Biochemist: The target is the rhodanese-like domain of a putative sulphurtransferase from Ichthyocystis.

Target sequence: MKQLLPRQLKNWLDDPNVEKPILIDIRSAEEFELCSIPNSISVPDDSIYDFYHSLDPYLPMVVVCHGFDRSVSVALFLERKGFLNVSVLIGGIDAWAMRVDQTMPRYK

Starting nanobody sequence: QVQLQESGGGLVQPGGSLRLSCAASGDVSSIILMGWYRQSPGKQRELVATISRGGNTFHVYSVKGRFTISRENAKNAWYLQMNSLKPEDTGVYYCHAYLRGGRHSWGQGTQVTVSS

Predicted starting complex, target first:
């Protein structure tokens, strides 16, 4: 999988000439309601291990968690299932709030 | 832009069935993923089922085996067949489309009430 810094993801989302990734937020529903990257799809907890059946494996996607480690595990699972364009967000939504959107609440 | 219109909600007894329909219009070729969400009283809107253009489906565990999402590409429509309905299934059901360009489109919602 590709590993993206928050600024790299922001540049991708802001580029009008490139197909935007599907943002898959795997945090709990409660965490998603507290804050989320705009236009993310909430797929909380273990739902991702069934939800992936409904996704086109050619579509670019970014897995987002609070930090990093669980997003890497999910991305490896998706790659084993034949997904070709999986990325993870380095430092998760916490790093996004720090580097890209300082108005976003941060939590532990 | 994509506009979505739901139909098929209503009042039904426990164990009954309903079929929800969603019709899409506008830039329908931009639709990447189709789905149904629901919002129960006092709770957040939650995913119920999704279907891809290729026909691959996902159903949340609480409805698996009872609800079936399907689609009809020629009509730009998708459906939720709801069988063995329970009071816990009561809520407002929204059809949903995830669009090329990262946007979501939502219907206005249709009420489903399961009670005796």
């Amino acid at each position: 999988m590709k590993q993206l810094l928050p600024r790299q993801l922001k540049n991708w989302l802001d580029d009008p000439n490139v197909e935007k990734p599907i943002l898959i937020d795997i945090r709990s529903a409660e965490e998603f309601e507290l804050c989320s990257i705009p236009n993310s799809i909430s797929v909380p907890d273990d739902s991702i291990y069934d939800f992936y059946h409904s996704l086109d494996p050619y579509l670019p996607m970014v897995v987002v968690c609070h930090g990093f480690d669980r997003s890497v595990s999910v991305a490896l699972f998706l790659e084993r299932k034949g997904f070709l364009n999986v990325s993870v967000l380095i430092g998760g939504i916490d790093a996004w709030a720090m580097r890209v959107d300082q108005t976003m609440p941060r939590y532990k | 832009q994509v506009q979505l219109q739901e139909s098929g909600g209503g009042l039904v007894q426990p164990g009954g069935s309903l079929r929800l329909s969603c019709a899409a219009s506008g830039d329908v070729s931009s639709i990447i993923l189709m789905g149904w969400y629901r919002q129960s009283p006092g709770k957040q809107r939650e995913l119920v089922a999704t279907i891809s253009r290729g026909g691959n489906t996902f159903h949340v565990y609480s409805v698996k085996g009872r609800f079936t999402i399907s689609r009809e590409n020629a009509k730009n429509a998708w459906y939720l067949q709801m069988n063995s309905l329970k009071p816990e299934d009561t809520g407002v059901y929204y059809c949903h489309a995830y669009l090329r360009g990262g946007r979501h489109s939502w219907g206005q919602g249709t009420q489903v009430t399961v009670s005796s």

Structural biologist: Every structure and binding outcome here comes from computation rather than experiment.

Biochemist: How does the nanobody's F58Q mutant compare with the start: better, worse or a tie?

Structural biologist: Far worse, by prediction. F58 in CDR2 lies against target D50 and F51, whereas the glutamine mutant has no reliable binding pose. A flexible, polar amide is probably a poor substitute for a ring beside the target's phenylalanine.

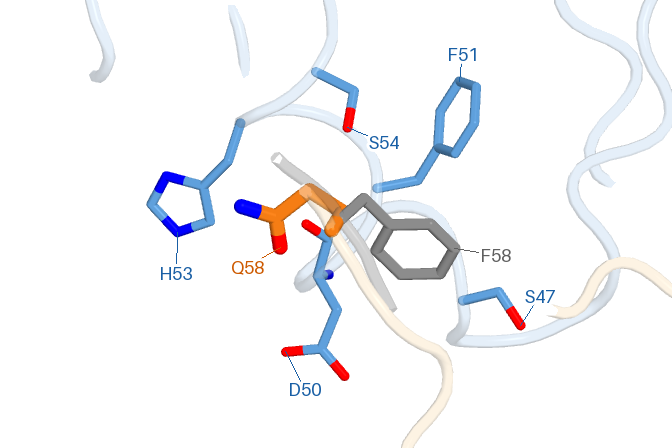
F58Q near target D50, F51 and S54, with the old side chain gray, the new one orange and target residues blue. Here and below, any dashes link polar atoms that lie close in one sampled model; a bond that most other predictions lack is treated as absent in the text.

Biochemist: Can I order I32R/R103Y without worrying about losing binding?

Structural biologist: Yes, binding is predicted to improve. In CDR1, I32 rests on target L59, which the arginine only grazes. In CDR3, position 103 trades a faint contact with target N39 for one with K20, and binder H104 gains contact with target I41. Neither mutation can be credited alone, and both enter the working design.

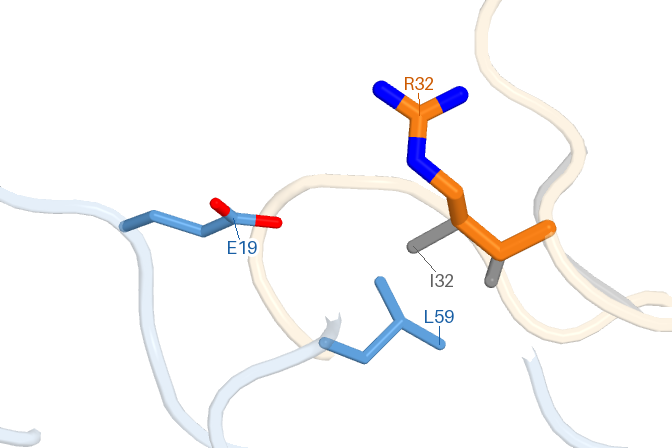
I32R beside target E19 and L59.

Biochemist: Tell me if R53S/H104R compromises binding.

Structural biologist: Yes, predicted binding is compromised. R53 in CDR2 has no steady partner, and serine just brushes target D56. In CDR3, H104 hydrogen-bonds to the backbone of target N39 and touches I41. Arginine stays against N39, but leaves I41 and bonds to the target's S40 backbone instead. Binder Q44 also loses its bond to the backbone of target E33.

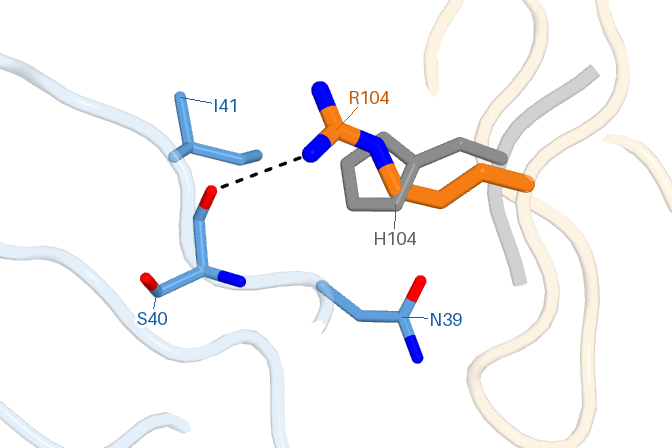
H104R with target N39, S40 and I41.

Biochemist: Is R32W/F58W predicted to bind more strongly?

Structural biologist: No, it appears to bind more weakly. W32 covers target E19, L59 and P60, where arginine only skimmed L59, and W58 keeps the old ring's contacts while hydrogen-bonding to target D50. CDR3 gains polar contacts, but binder Y98 loses its bond to the backbone of target I22, and binder H104 leaves target I41. The bulkier rings may shift the fit.

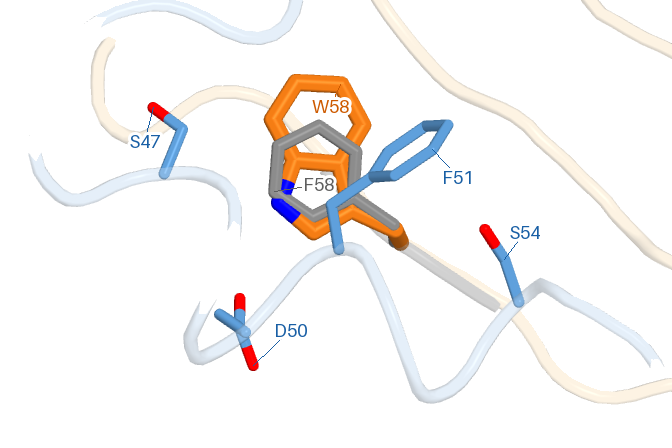
F58W among target S47, D50, F51 and S54.

Biochemist: What is the expected affinity change for N56R/H104S?

Structural biologist: A large predicted decrease. N56 in CDR2 lightly touches target H53 and S54, and arginine adds a bond to the H53 backbone. However, S104 gives up histidine's contacts with target N39 and I41, and binder T50 and Y98 lose interactions too. Serine may be too short here, though this pair doesn't isolate it.

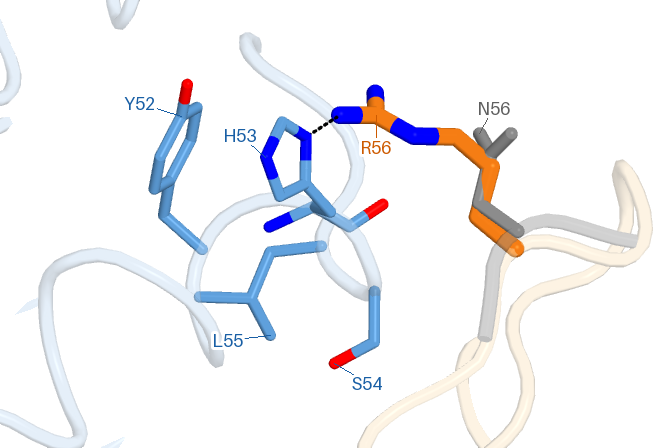
N56R alongside target Y52, H53, S54 and L55.

Biochemist: Would you tag Y98Q as better, worse or a tie?

Structural biologist: Much worse in the predictions. Y98 in CDR3 sits against target I22 and hydrogen-bonds to its backbone. With glutamine, no convincing complex emerges, perhaps because an amide is too polar for that greasy spot.

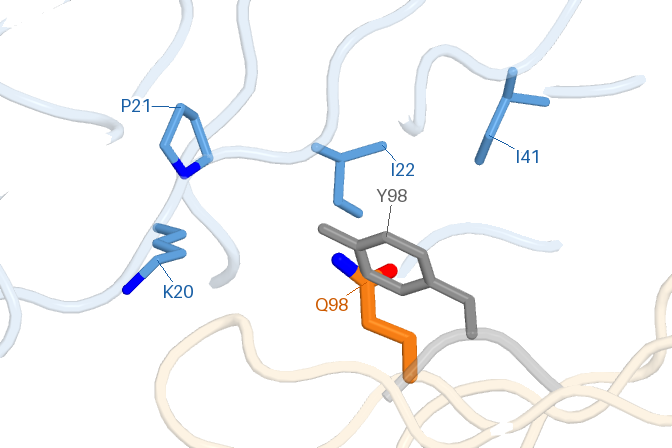
Y98Q near target P21, I22 and I41.

Biochemist: Could I order Y98I without fear of losing binding?

Structural biologist: Yes, binding is expected to improve. Isoleucine stays against target I22 but cannot make tyrosine's hydrogen bond. Binder Y103 settles onto target K20, while binder T50 and H104 lose some interactions. I infer that nonpolar contact matters more here than the bond. Y98I joins the working design.

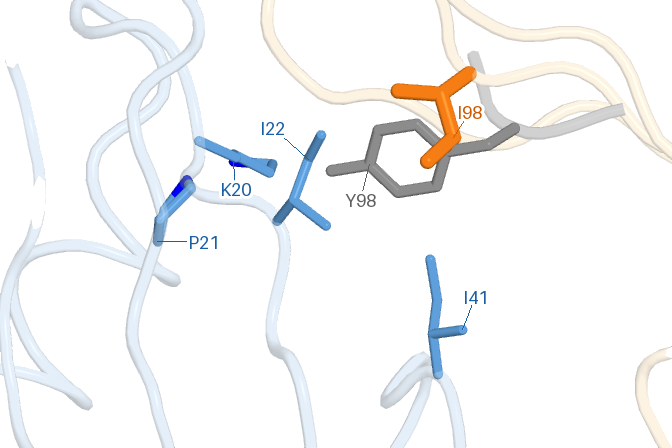
Y98I near target P21, I22 and I41.

Biochemist: Does S52T compromise binding?

Structural biologist: Yes, severely, according to the prediction. S52 in CDR2 nestles against target S54, and the threonine mutant cannot be placed with confidence. There may be no room for the extra methyl group.

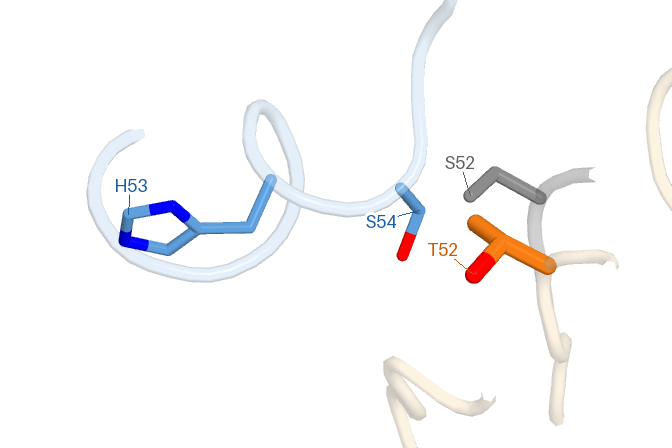
S52T beside target H53 and S54.

Biochemist: Is H104S alone predicted to bind more strongly?

Structural biologist: No, it appears far weaker. Histidine lies against target N39, and serine leaves the nanobody without a dependable pose. This suggests that H104S also contributed to the decline with N56R/H104S.

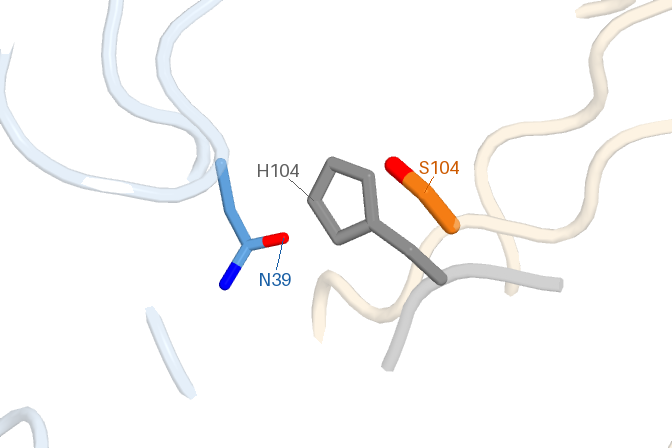
H104S next to target N39.

Biochemist: What affinity change should I expect from G101P/G102L?

Structural biologist: A steep predicted decrease. In CDR3, G101 makes a backbone-to-backbone hydrogen bond with target K20, and G102 skims target E19 and K20. The mutant has no trustworthy pose. Proline removes a backbone hydrogen-bond donor and leucine adds bulk, so either could upset the loop.

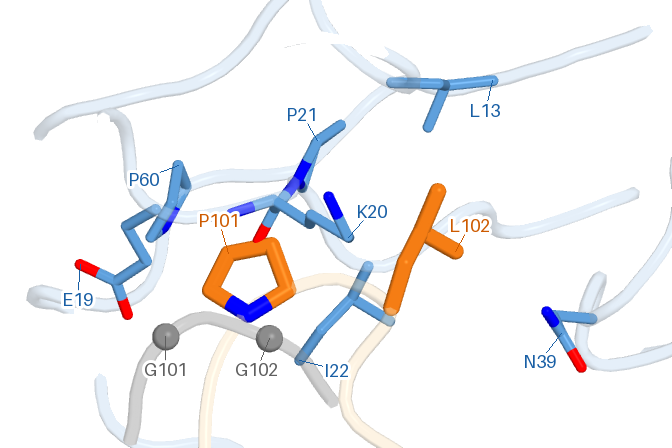
G101P/G102L laid onto the earlier design's pose, near target E19, K20 and N39.

Biochemist: Better, worse or a tie for N56M?

Structural biologist: Worse, as modelled. In the current working design, N56 hydrogen-bonds to the backbone of target H53. Methionine touches H53 without that bond, which suggests a polar side chain is useful here.

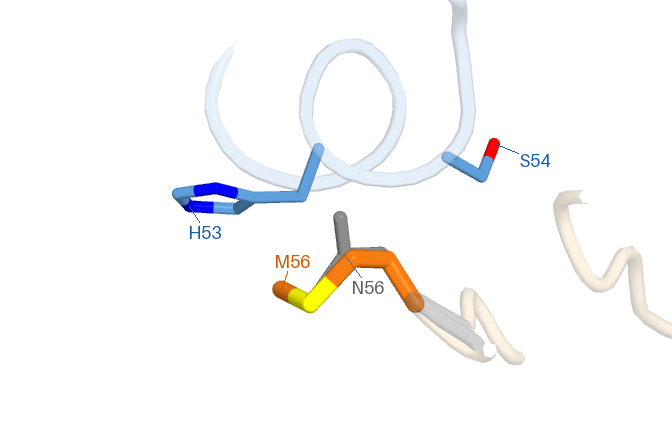
N56M with target H53 and S54.

Biochemist: Can I order R53S alone and expect to keep binding?

Structural biologist: Yes, predicted binding improves. Neither side chain holds a steady contact with the target in this comparison, so contacts don't explain the gain. It does point to H104R as the likelier problem in R53S/H104R, although the background has changed. R53S is carried forward.

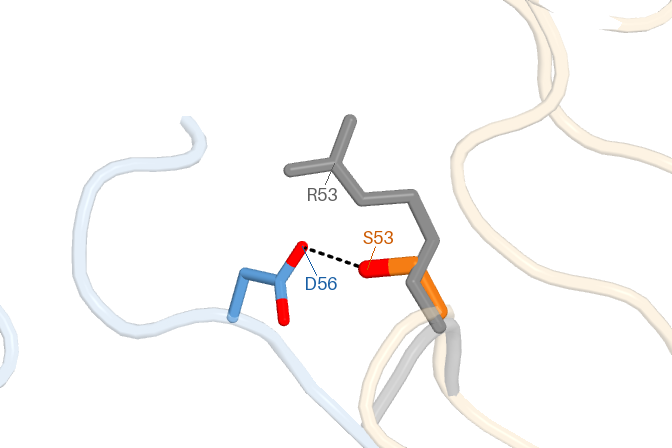
R53S near target D56.

Biochemist: Tell me whether F58L compromises binding.

Structural biologist: Yes, computed binding falls sharply. F58 spans target S47, D50 and F51, while the leucine mutant finds no reliable placement. Since glutamine also fails, this site seems to want a flat aromatic surface, and hydrophobicity alone is not enough.

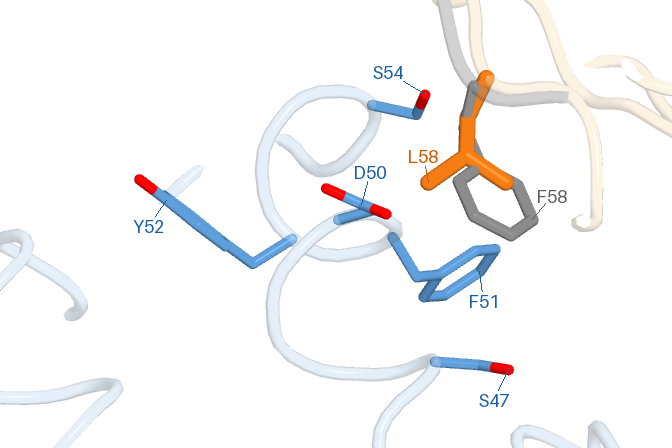
F58L among target S47, D50, F51 and S54.

Biochemist: Is H104L predicted to bind more tightly?

Structural biologist: No, it looks much weaker. Histidine contacts target N39, but with leucine the complex is uncertain. Leucine is similar in size, so histidine's flat shape or polarity probably matters beside that asparagine.

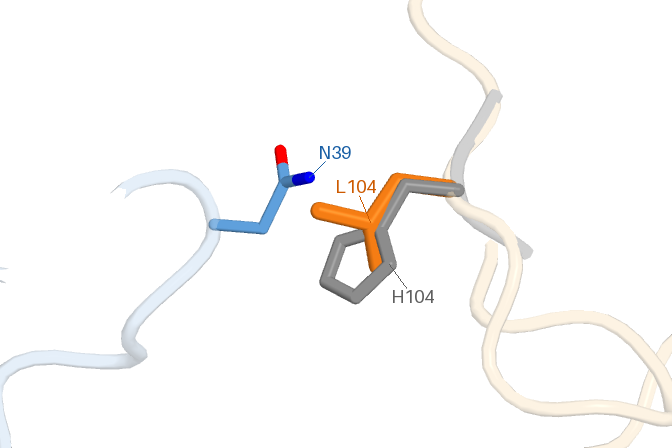
H104L laid onto the earlier design's pose, beside target N39.

Biochemist: What is the expected affinity change for T57S/G102R?

Structural biologist: A large decrease is expected. Position 57 in CDR2 stays peripheral, brushing target H53 as well as S54. R102 presses against target K20, which glycine only grazed, and binder G101 loses its backbone bond to K20. Gains at binder L33, I98 and H104 don't compensate. Arginine may distort the loop, but the two mutations aren't separated.

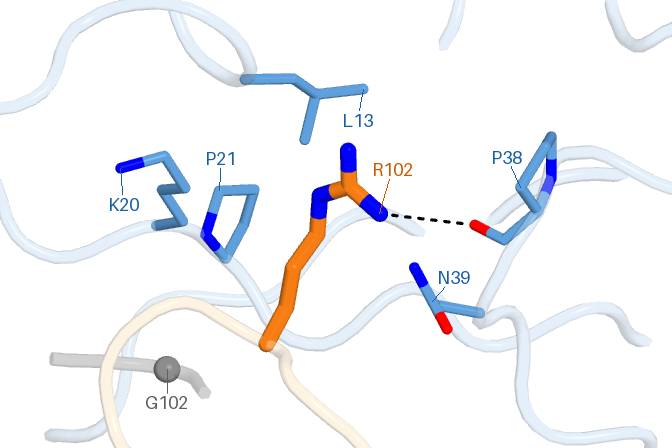
G102R near target K20, P21 and N39.

Biochemist: Tag F58Y/G101S for me: better, worse or a tie.

Structural biologist: Far better, by prediction. Y58 keeps a ring against target D50 and F51, though it leaves S47. S101 only brushes target K20, without glycine's backbone bond. Elsewhere, binder R32 meets target E19, binder L33 meets target L55, and binder S52 gains a backbone bond with target S54, while binder Q44 and Y103 lose packing. The nanobody may sit better overall, through either mutation or both. Both join the working design.

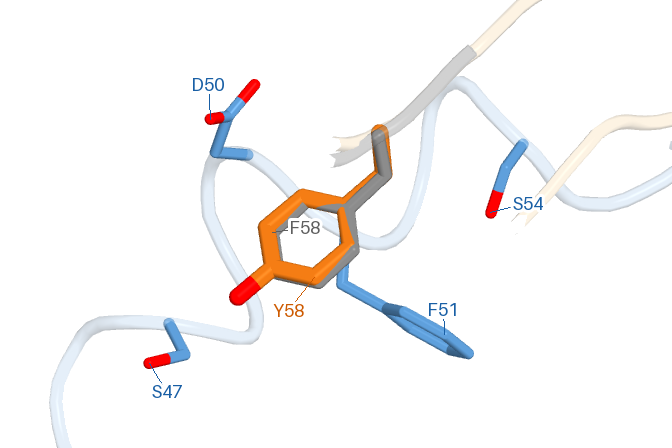
F58Y among target S47, D50, F51 and S54.

Biochemist: Can I order S101F/G102A without risking binding?

Structural biologist: No, predicted binding drops a long way. F101 reaches target N17, V18 and E19, where serine skimmed K20. A102 keeps glycine's faint contact with target K20, but not N39. Binder R32 comes off target E19, and binder S52 loses its backbone bond with target S54. Added bulk in this loop may disturb the wider fit.

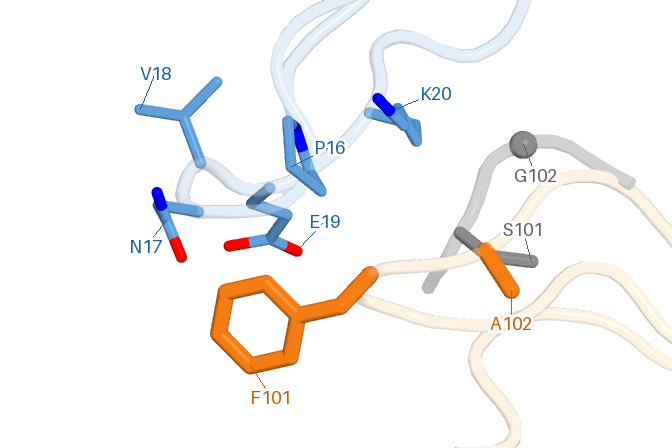
S101F/G102A alongside target N17, V18, E19 and K20.

Biochemist: Does G54R/I98P compromise binding?

Structural biologist: No, predicted binding is about the same. Position 54 in CDR2 just grazes target D56 either way. I98 rests on target I22 and I41, whereas proline only brushes I41, and binder R32 loses its packing with target E19. The contacts don't explain why those losses are tolerated. The working design stays unchanged.

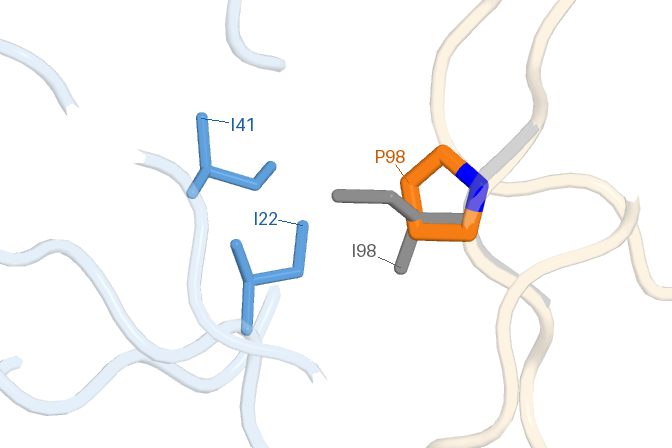
I98P beside target I22 and I41.

Biochemist: Which design is best overall?

Structural biologist: The one carrying I32R/R53S/F58Y/Y98I/G101S/R103Y, which is predicted to bind far better than the start, with a confidently modelled interface.

Final sequence: QVQLQESGGGLVQPGGSLRLSCAASGDVSSIRLMGWYRQSPGKQRELVATISSGGNTYHVYSVKGRFTISRENAKNAWYLQMNSLKPEDTGVYYCHAILRSGYHSWGQGTQVTVSS

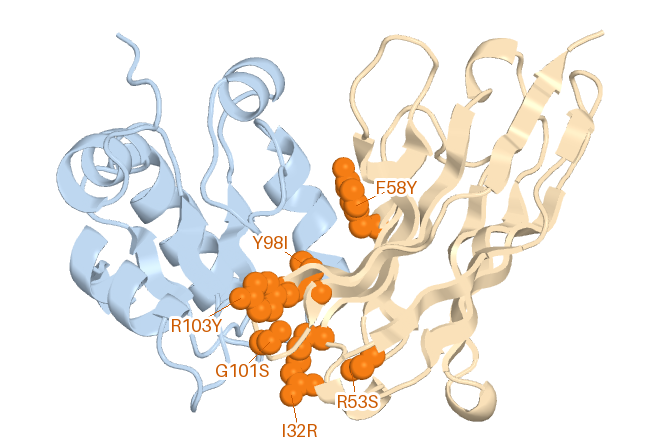
The whole final complex, with the target pale blue, the binder pale orange and side chains that differ from the start as orange spheres.

Biochemist: So what does this target want from a binder?

Structural biologist: The predictions favor phenylalanine or tyrosine at binder position 58 against target D50 and F51, a small serine at 52 against target S54, and histidine at 104 against target N39. At 98 they favor nonpolar isoleucine on target I22 and I41, although proline ties when paired with G54R. They also prefer serine to arginine at 53, and asparagine to methionine at 56.

Around those positions, binder L33, L47 and T50 gather on target F51 in the final model. Binder R32 and R100 form salt bridges with target E19, as binder K64 does with target D50.

The predictions argue against glutamine at 58 or 98, leucine at 58, threonine at 52, and the replacements tried for H104. They lean toward glycine or serine at 101 and glycine at 102, though that evidence comes from paired mutations. Extra contacts alone are a poor guide, since several mutants with bulkier side chains gain them and are still predicted to bind more weakly.